Interviewer: The target is a bacterial phospholipase, with this sequence: MINRTTCLIAALLFTTAVNALAQDYNMYEHGSYIHKKDTLPYRILFPEHFDPNQKYPLVFVLHGSGERGNDNKSQLVHGGQLFLQVRYREKFPAIVVFPQCPADGSWSNRVIEKDANGKEKQLFRVGGEPTPAMRMLLGCVDQFLDKPFVDKHRVYIGGLSNGGMGTFEILRRKPDVFAAAFAICGGDNTRNAKIYAQKVPMWIFHGEKDDVVLYQHSLIMVDAIKAAGGHPKFTLYANDGHNSWDDAFAEPDLLPWLFGNSK

The starting binder is a nanobody, numbered sequentially along its chain: EVQLVESGGGVVQPGGSLRLSCAASGSTISDYALAWYRQAPGKQRELVALITPGGITSSADSVKGRFTISRVNAKDTVYLQMNSLRPEDTALYYCYMLDVQSKPGPKYWGQGTLVTVSS

In silico complex, binder last:
Amino acid sequence: MINRTTCLIAALLFTTAVNALAQDYNMYEHGSYIHKKDTLPYRILFPEHFDPNQKYPLVFVLHGSGERGNDNKSQLVHGGQLFLQVRYREKFPAIVVFPQCPADGSWSNRVIEKDANGKEKQLFRVGGEPTPAMRMLLGCVDQFLDKPFVDKHRVYIGGLSNGGMGTFEILRRKPDVFAAAFAICGGDNTRNAKIYAQKVPMWIFHGEKDDVVLYQHSLIMVDAIKAAGGHPKFTLYANDGHNSWDDAFAEPDLLPWLFGNSK
Amino acid sequence: EVQLVESGGGVVQPGGSLRLSCAASGSTISDYALAWYRQAPGKQRELVALITPGGITSSADSVKGRFTISRVNAKDTVYLQMNSLRPEDTALYYCYMLDVQSKPGPKYWGQGTLVTVSS
């Protein structure tokens, strides 16, 4: 009897949550970037009162490894609701794009090794070939820059976890494109900081208790960007683990700061 | 060659209704944003209504509640239902489409259909 009651309660809660997500996310339309035989699906939000003969800011948001796949839905789970808030849609009309990395892919070309205890260690490259997903993202960004409704002076990118690492990577590959960026629980090789430090304002976030991507990865990047002449913002959440994107996306100043930058 | 052909314009009394149609040839419309713009004599061209590829609509404040844009992708056609027409709605109405997704392409304009609202 307890198992049946628990199943009914769990089924009801799951149905309610799925319906709420589907209803909220209907404003994000389906699209894809196609190059040769490969496809990069994305969800795209147009501003209220969209006029395609006007120019708007453009934002890319990169999800983490947990949202990889081909459903063209899961990439919205973290950060998708932020841009749907009425106050932000009114104050910051923008084009917002959430691409989805394939299930077997990665945004970042970093290498994961395991230590003797089975803990993951992130090894960031100075160079190297982009992953297939990053190569597709680079082309997708270029294609959006060609749209007549994109203001090339106000293009932004951010991401979480693997997407935070991908954010640093795309900045080193396209240092002249983005007006600002945010990276949540990510990292890069500190030798890359000079490429973007003086070109791209950054706000970097991390949870101090993150045991998947150690917060020291963000700390050394903040120091390296400062040493290279940049002025990064850094927020470390003392009580967050590998979930700091919840607090980062809740920051009241995130979008005002982001959209306050231009090239 | 992609072409947009508007129809349905004409002369109507204040308070009347018209339905504009715009048929696309040489391309399907499913990936495009479609819109109606208008230009009154001596005025700049202005957006009247837009419909996204996913069917989300918007309209200018001056026509909100009176004009409704719709699309039928199977017919490659976009419509503007204009109700409660006013003399201020007198203008040349242009159909417009643009690929707003990852496929760059040119802007397409129709040649326009005249709407005159007069007693």
């Amino acid at each position: 009897m307890i198992n049946r009651t628990t199943c009914l309660i769990a089924a009801l809660l799951f149905t309610t949550a799925v319906n709420a997500l589907a209803q909220d996310y209907n404003m994000y339309e389906h699209g894809s970037y196609i190059h040769k035989k490969d496809t990069l699906p994305y969800r795209i939000l147009f501003p209220e009162h969209f006029d395609p003969n006007q120019k708007y800011p453009l934002v890319f948001v990169l999800h983490g490894s947990g949202e990889r796949g081909n459903d063209n839905k899961s990439q919205l789970v973290h950060g998708g609701q932020l841009f749907l808030q009425v106050r932000y849609r009114e104050k910051f009309p923008a084009i917002v794009v959430f691409p989805q990395c394939p299930a077997d892919g990665s945004w970042s070309n970093r290498v994961i090794e395991k230590d003797a205890n089975g803990k993951e260690k992130q090894l960031f490259r100075v160079g190297g070939e982009p992953t297939p997903a990053m190569r597709m993202l680079l082309g997708c960004v270029d294609q959006f820059l060609d749209k007549p409704f994109v203001d090339k002076h106000r293009v932004y990118i951010g991401g979480l976890s693997n997407g935070g690492m991908g954010t640093f990577e795309i900045l080193r590959r396209k240092p002249d494109v983005f007006a600002a960026a945010f990276a949540i629980c990510g990292g890069d090789n500190t030798r890359n900081a000079k490429i973007y430090a003086q070109k791209v304002p950054m706000w970097i976030f991390h949870g101090e208790k993150d045991d998947v991507v150690l917060y020291q990865h963000s700390l050394i990047m903040v120091d390296a960007i400062k040493a290279a002449g940049g002025h990064p913002k850094f927020t470390l959440y003392a009580n967050d683990g590998h979930n700091s994107w919840d607090d980062a996306f809740a920051e009241p100043d995130l979008l005002p700061w982001l959209f306050g930058n231009s090239k | 060659e992609v072409q947009l052909v508007e129809s349905g314009g004409g002369v109507v009394q204040p308070g009347g209704s018209l339905r504009l149609s715009c048929a696309a040839s040489g391309s399907t419309i499913s990936d495009y944003a479609l819109a109606w713009y208008r230009q009154a004599p001596g005025k700049q061209r202005e957006l009247v209504a837009l419909i996204t590829p996913g069917g989300i609509t918007s309209s200018a404040d001056s026509v909100k509640g009176r004009f409704t844009i719709s699309r039928v992708n199977a017919k490659d056609t976009v419509y503007l239902q204009m109700n409660s027409l006013r003399p201020e709605d007198t203008a040349l109405y242009y159909c417009y489409m643009l690929d707003v997704q990852s496929k760059p392409g040119p802007k397409y304009w129709g040649q326009g259909t005249l709407v005159t609202v007069s007693s």

How does it sit?

Designer: The structures and binding changes here are all computed, not measured. The binder's CDR3 loop lies across the target's strands at His30 to Ser32 and Tyr42, and its loop at Lys147 to Phe149, with binder Val100 against target Phe46, Phe50 and Phe149. CDR2 meets target Met27, Glu29, Phe50 and Pro52, while framework Tyr37 hydrogen-bonds to target Asp51 and Asn53.

Interviewer: The first trial changes the binder's valine 100 to glutamine and serine 102 to leucine. Is predicted binding unchanged?

Designer: No, it goes down. Val100 loses its aromatic neighbours, and Ser102 its hydrogen bonds to target Ser32 and Tyr42. The binder settles elsewhere, with Gln100 at target Thr190 and Arg191, and Leu102 at Gln216, His217 and Ile220. Swapping nonpolar and polar character probably spoils the original fit, though either mutation could be responsible. Neither is kept.

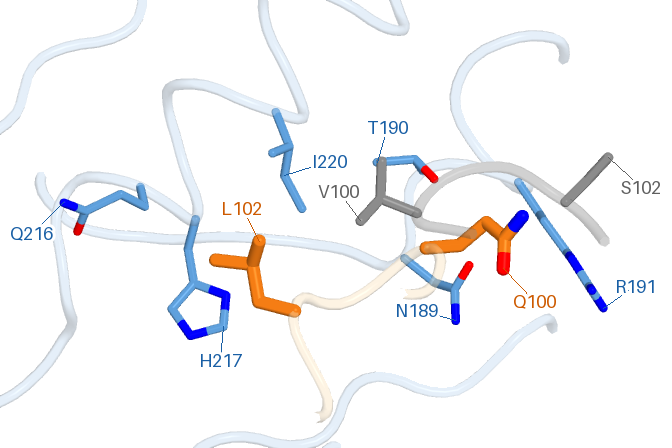
Valine 100 to glutamine and serine 102 to leucine near target Thr190 and His217, with the old binder overlaid on the new pose, old side chains gray, new ones orange and target residues blue. Here and below, any dashes link polar atoms that lie close in one sampled model; the text counts only contacts that most of the models share.

Interviewer: With lysine 103 to serine, does the binder become less sticky in the prediction?

Designer: Yes, far less, and it finds no reliable placement. Lys103 in CDR3 hydrogen-bonds to target Lys147 through its backbone, which serine could also do, so the contacts don't explain this. The starting design stays.

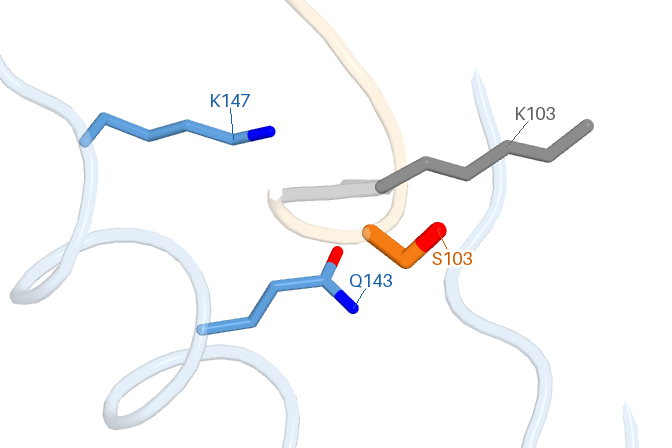
Lysine 103 to serine, with target Gln143 and Lys147.

Interviewer: Would glutamine 101 to threonine be a predicted gain or loss?

Designer: A large loss, with no dependable pose. The Gln101 side chain hydrogen-bonds to target Tyr42 and the backbone of His30. Threonine is shorter and may not make up for those bonds in this version of the loop. It is set aside.

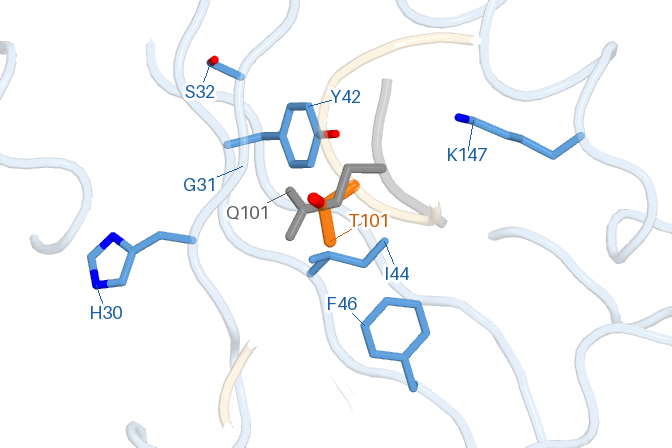
Glutamine 101 to threonine, with target His30, Tyr42 and Lys147.

Interviewer: Take leucine 50 to asparagine, isoleucine 56 to proline and serine 59 to aspartate together. Favourable or unfavourable?

Designer: Strongly unfavourable for predicted binding, and the pose becomes uncertain. In CDR2, Leu50 rests on target Phe50 and Pro52, Ile56 leans on Met27 and Glu29, and Ser59 only grazes His49. Asparagine gives up a hydrophobic surface and proline restricts the backbone, both plausible costs that this trial cannot separate. All are dropped.

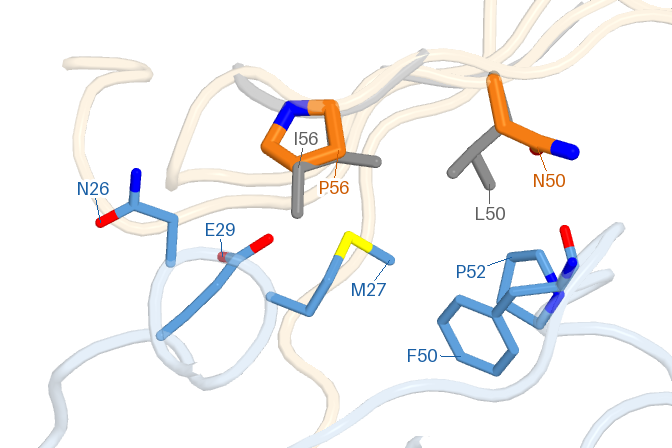
Leucine 50 to asparagine and isoleucine 56 to proline, overlaid on the earlier pose near target Met27, Glu29, Phe50 and Pro52.

Interviewer: Is glutamine 101 to phenylalanine an improvement over the best design so far?

Designer: Yes, a predicted improvement. Phe101 gives up glutamine's side-chain hydrogen bonds but lies against target His30, Gly31, Tyr42 and Ile44, keeping its backbone bond to Lys147. Covering that partly hydrophobic strand surface with a ring apparently pays, even though binder Lys107 loses contacts with target Asn53 and Pro148. Phe101 is carried forward.

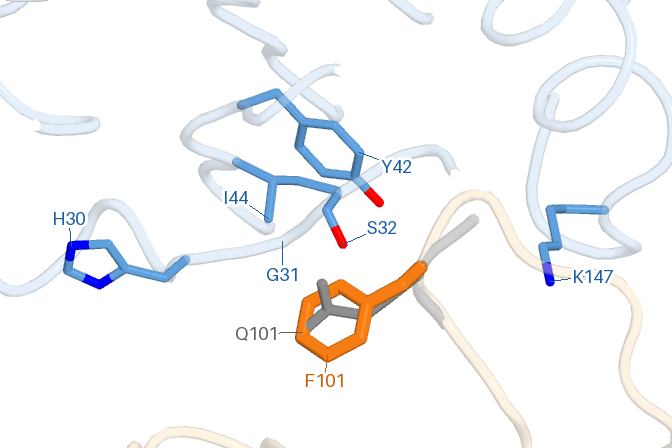
Glutamine 101 to phenylalanine, with target His30, Gly31, Tyr42 and Ile44.

Interviewer: Do tyrosine 96 to arginine and aspartate 99 to arginine leave binding unchanged?

Designer: No, predicted binding falls sharply, with no convincing pose. Tyr96 in CDR3 sits on target Pro52 and hydrogen-bonds to Asn53, while Asp99 forms a salt bridge with Lys147. The pair removes a ring and puts positive charge near that lysine; either could hurt. Both are discarded.

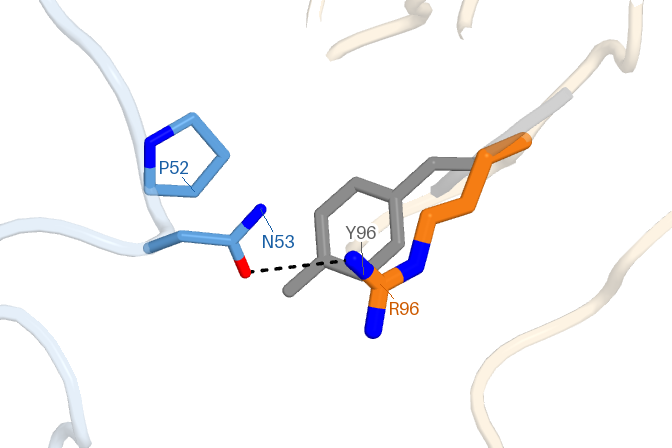
Tyrosine 96 to arginine, with target Pro52 and Asn53.

Interviewer: With threonine 52 to alanine, serine 58 to methionine and serine 59 to leucine, is the binder less sticky?

Designer: Yes, far less in the model, which cannot place it reliably. Thr52 hydrogen-bonds to target Glu29 and touches Phe46, while the serines only brush the target around His49. Alanine lacks the hydroxyl for that bond, a plausible cost, though the two bulkier replacements may matter too. None is kept.

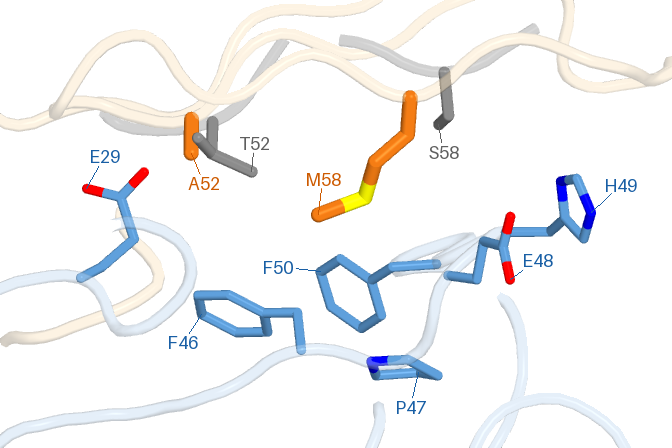
Serine 58 to methionine and threonine 52 to alanine, with target Glu29, Phe46, His49 and Phe50.

Interviewer: Would glycine 54 to arginine, leucine 98 to aspartate and lysine 107 to leucine be a gain or a loss?

Designer: A large predicted loss, with no trustworthy pose. Gly54 bonds through its backbone to target Glu29, Leu98 rests on Pro148 and Phe149, and Lys107 hardly reaches Asn53. A charge against those nonpolar rings looks costly, and arginine may disturb the CDR2 turn, but neither effect is isolated. The set is dropped.

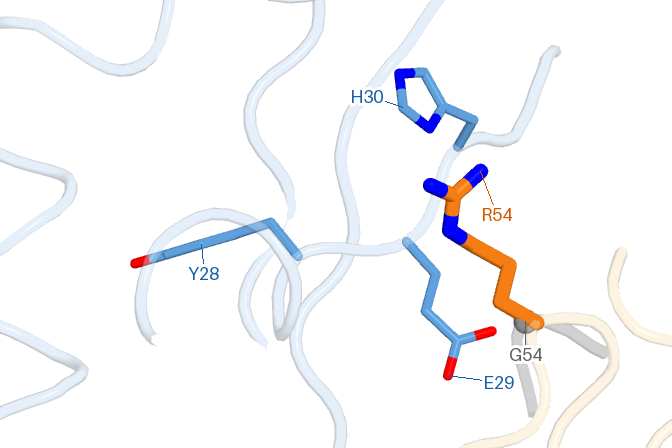
Glycine 54 to arginine, overlaid on the earlier pose near target Tyr28, Glu29 and His30.

Interviewer: Are isoleucine 56 to asparagine and leucine 98 to histidine favourable or unfavourable?

Designer: Very unfavourable, as predicted binding goes. Asn56 trades packing on target Met27 and Glu29 for hydrogen bonds to Glu29 and the Asn26 backbone. His98 keeps target Phe149 but exchanges Pro148 for Pro52. Nearby, binder Asp99 loses its bonds to target Lys147, while Val100 gains a backbone bond there. The new polar contacts seem not to repay what is lost, so neither mutation stays.

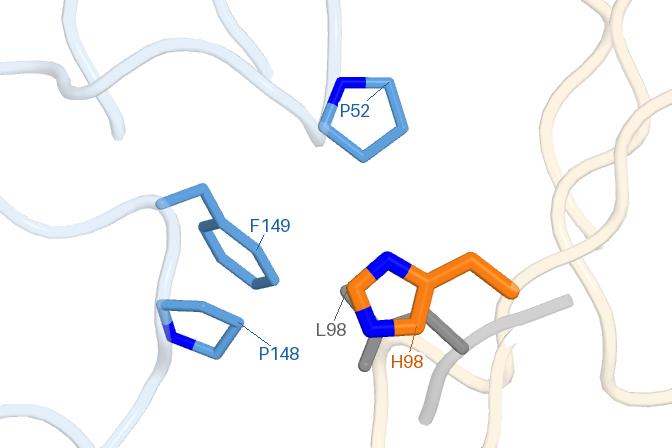
Leucine 98 to histidine, with target Pro52, Pro148 and Phe149.

Interviewer: Do tyrosine 96 to glutamine, valine 100 to isoleucine and lysine 107 to leucine improve on the best design so far?

Designer: No, they are a big predicted step backward, leaving the pose unresolved. Glutamine removes the ring lying on target Pro52 and Asn53, and isoleucine might crowd the space among Phe46, Phe50 and Phe149. Binder Lys107 has little contact to lose. The blame cannot be divided, and all are discarded.

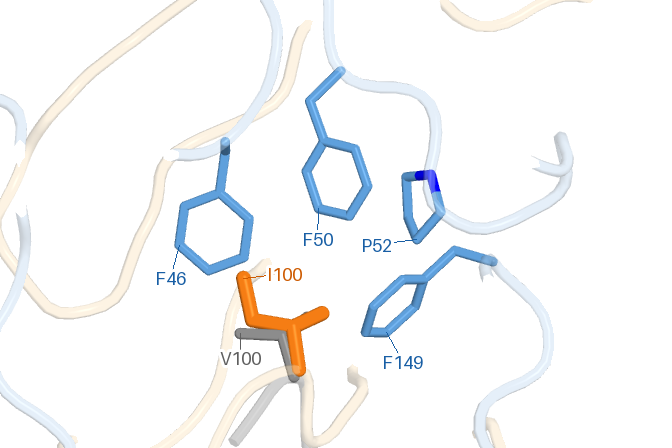
Valine 100 to isoleucine, overlaid on the earlier pose near target Phe46, Phe50 and Phe149.

Interviewer: Does aspartate 99 to proline leave binding unchanged?

Designer: No, it drops steeply in the prediction, and no clear pose emerges. Asp99 holds target Lys147 by a salt bridge and a backbone hydrogen bond. Proline removes the charge and stiffens the loop, which may not suit its present neighbours. The Phe101 design stands.

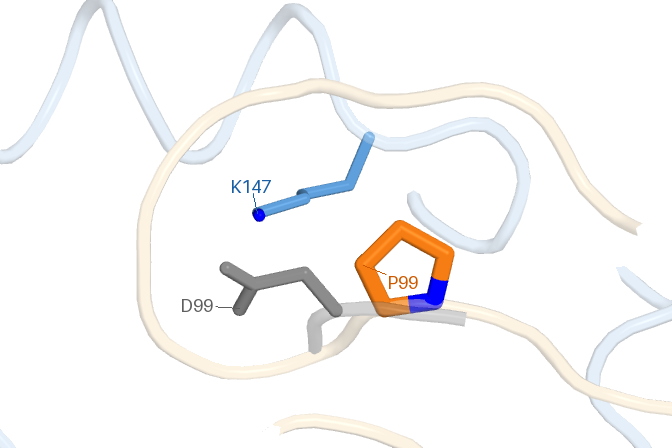
Aspartate 99 to proline, with target Lys147.

Interviewer: With leucine 98 to valine, aspartate 99 to proline and phenylalanine 101 to threonine, does the binder become less sticky?

Designer: No, it is predicted to become stickier. Val98 touches target Pro52 as well as Pro148 and Phe149. Pro99 keeps the backbone bond to Lys147 without the salt bridge, and Thr101 retains only Gly31 of the ring's packing partners. Binder Ser102 loses some packing but gains a bond to target Ser32, while framework Tyr37 and Trp109 settle against target Asn53. Pro99 and Thr101 each fared badly as single mutations, so the three residues probably shape the loop jointly. All go forward.

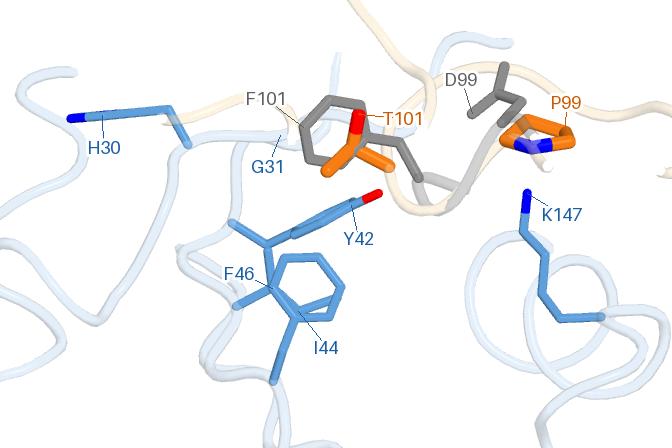
Phenylalanine 101 to threonine and aspartate 99 to proline, with target Gly31, Tyr42 and Lys147.

Interviewer: Would serine 58 to aspartate, valine 98 to leucine and proline 99 to aspartate be a gain or a loss?

Designer: A heavy predicted loss, without a credible pose. It undoes Val98 on target Pro52, Pro148 and Phe149, and Pro99 at Lys147. That suggests Thr101 needs those neighbours, although the added charge at binder position 58, close to target His49 and Phe50, clouds the inference. None is kept.

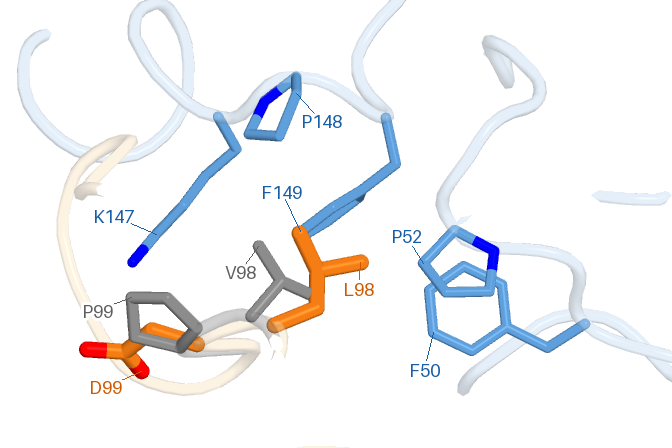
Valine 98 to leucine and proline 99 to aspartate, overlaid on the earlier pose near target Lys147, Pro148 and Phe149.

Interviewer: Are lysine 103 to serine and lysine 107 to alanine favourable or unfavourable?

Designer: Favourable, in the prediction. Ser103 preserves the backbone bond to target Lys147. Ala107 gives up the contact lysine makes with Pro148 in this design, and binder Pro104 leaves target Gln143. Lost contacts don't explain a gain, though less positive charge near Lys147 might help. Ser103 alone hurt the starting design, so any benefit from it depends on context. Both are kept.

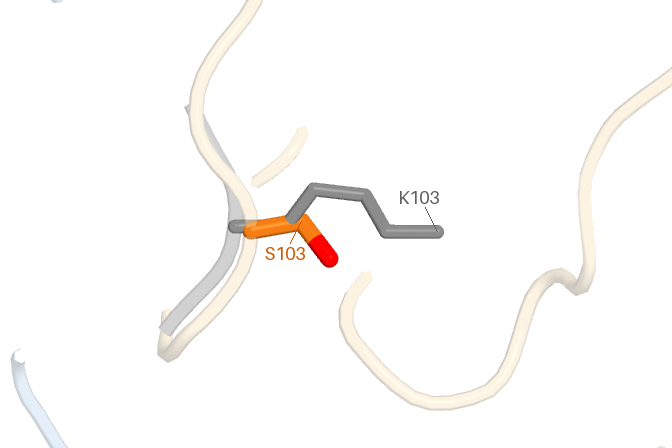
Lysine 103 to serine, with no target residue close enough to be drawn.

Interviewer: Do proline 53 to isoleucine, serine 58 to aspartate and threonine 101 to arginine improve on the best design so far?

Designer: No, predicted binding is far worse and the placement unreliable. Pro53 and Ser58 only skim target Glu29 and His49, respectively. Thr101 sits on target Gly31, with a backbone bond to Tyr42. A long, charged arginine may fit poorly there, but the CDR2 mutations could equally be responsible. They are all dropped.

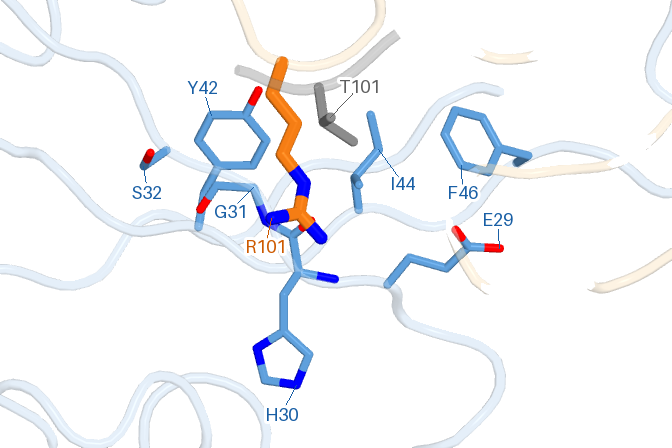
Threonine 101 to arginine, overlaid on the earlier pose near target His30, Gly31 and Tyr42.

Interviewer: Which design is best overall?

Designer: The one carrying Val98, Pro99, Thr101, Ser103 and Ala107. It is predicted to bind far better than the start, with a confidently modelled interface: EVQLVESGGGVVQPGGSLRLSCAASGSTISDYALAWYRQAPGKQRELVALITPGGITSSADSVKGRFTISRVNAKDTVYLQMNSLRPEDTALYYCYMVPVTSSPGPAYWGQGTLVTVSS

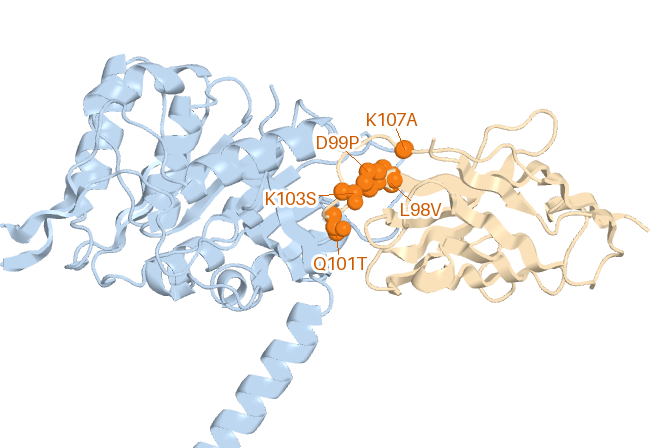
The final complex, with the target pale blue, the binder pale orange and side chains that differ from the start as orange spheres.

Interviewer: What does this target want from a binder?

Designer: The predictions favor compact hydrophobic side chains at the centre: binder Val100 against target Phe46, Phe50 and Phe149, and Val98 against Pro52, Pro148 and Phe149. Target Lys147 takes backbone hydrogen bonds from binder positions 99 and 103, and needs no salt bridge. Along the target's strands, binder Ser102 supplies a small hydrogen-bonding side chain, and position 101 suits phenylalanine in the original loop or threonine alongside Val98 and Pro99.

Around that centre, they favor keeping binder Tyr37 and Tyr96 on the target's Asp51 to Asn53 loop, nonpolar Leu50 and Ile56 on target Phe50 and Met27, and Thr52 and Gly54 bonded to target Glu29. They argue against polar or charged replacements at the hydrophobic contacts and against added arginines, though that evidence comes from combined mutations. Above all, they favor judging CDR3 residues together, since a mutation that hurts alone can belong to a better loop.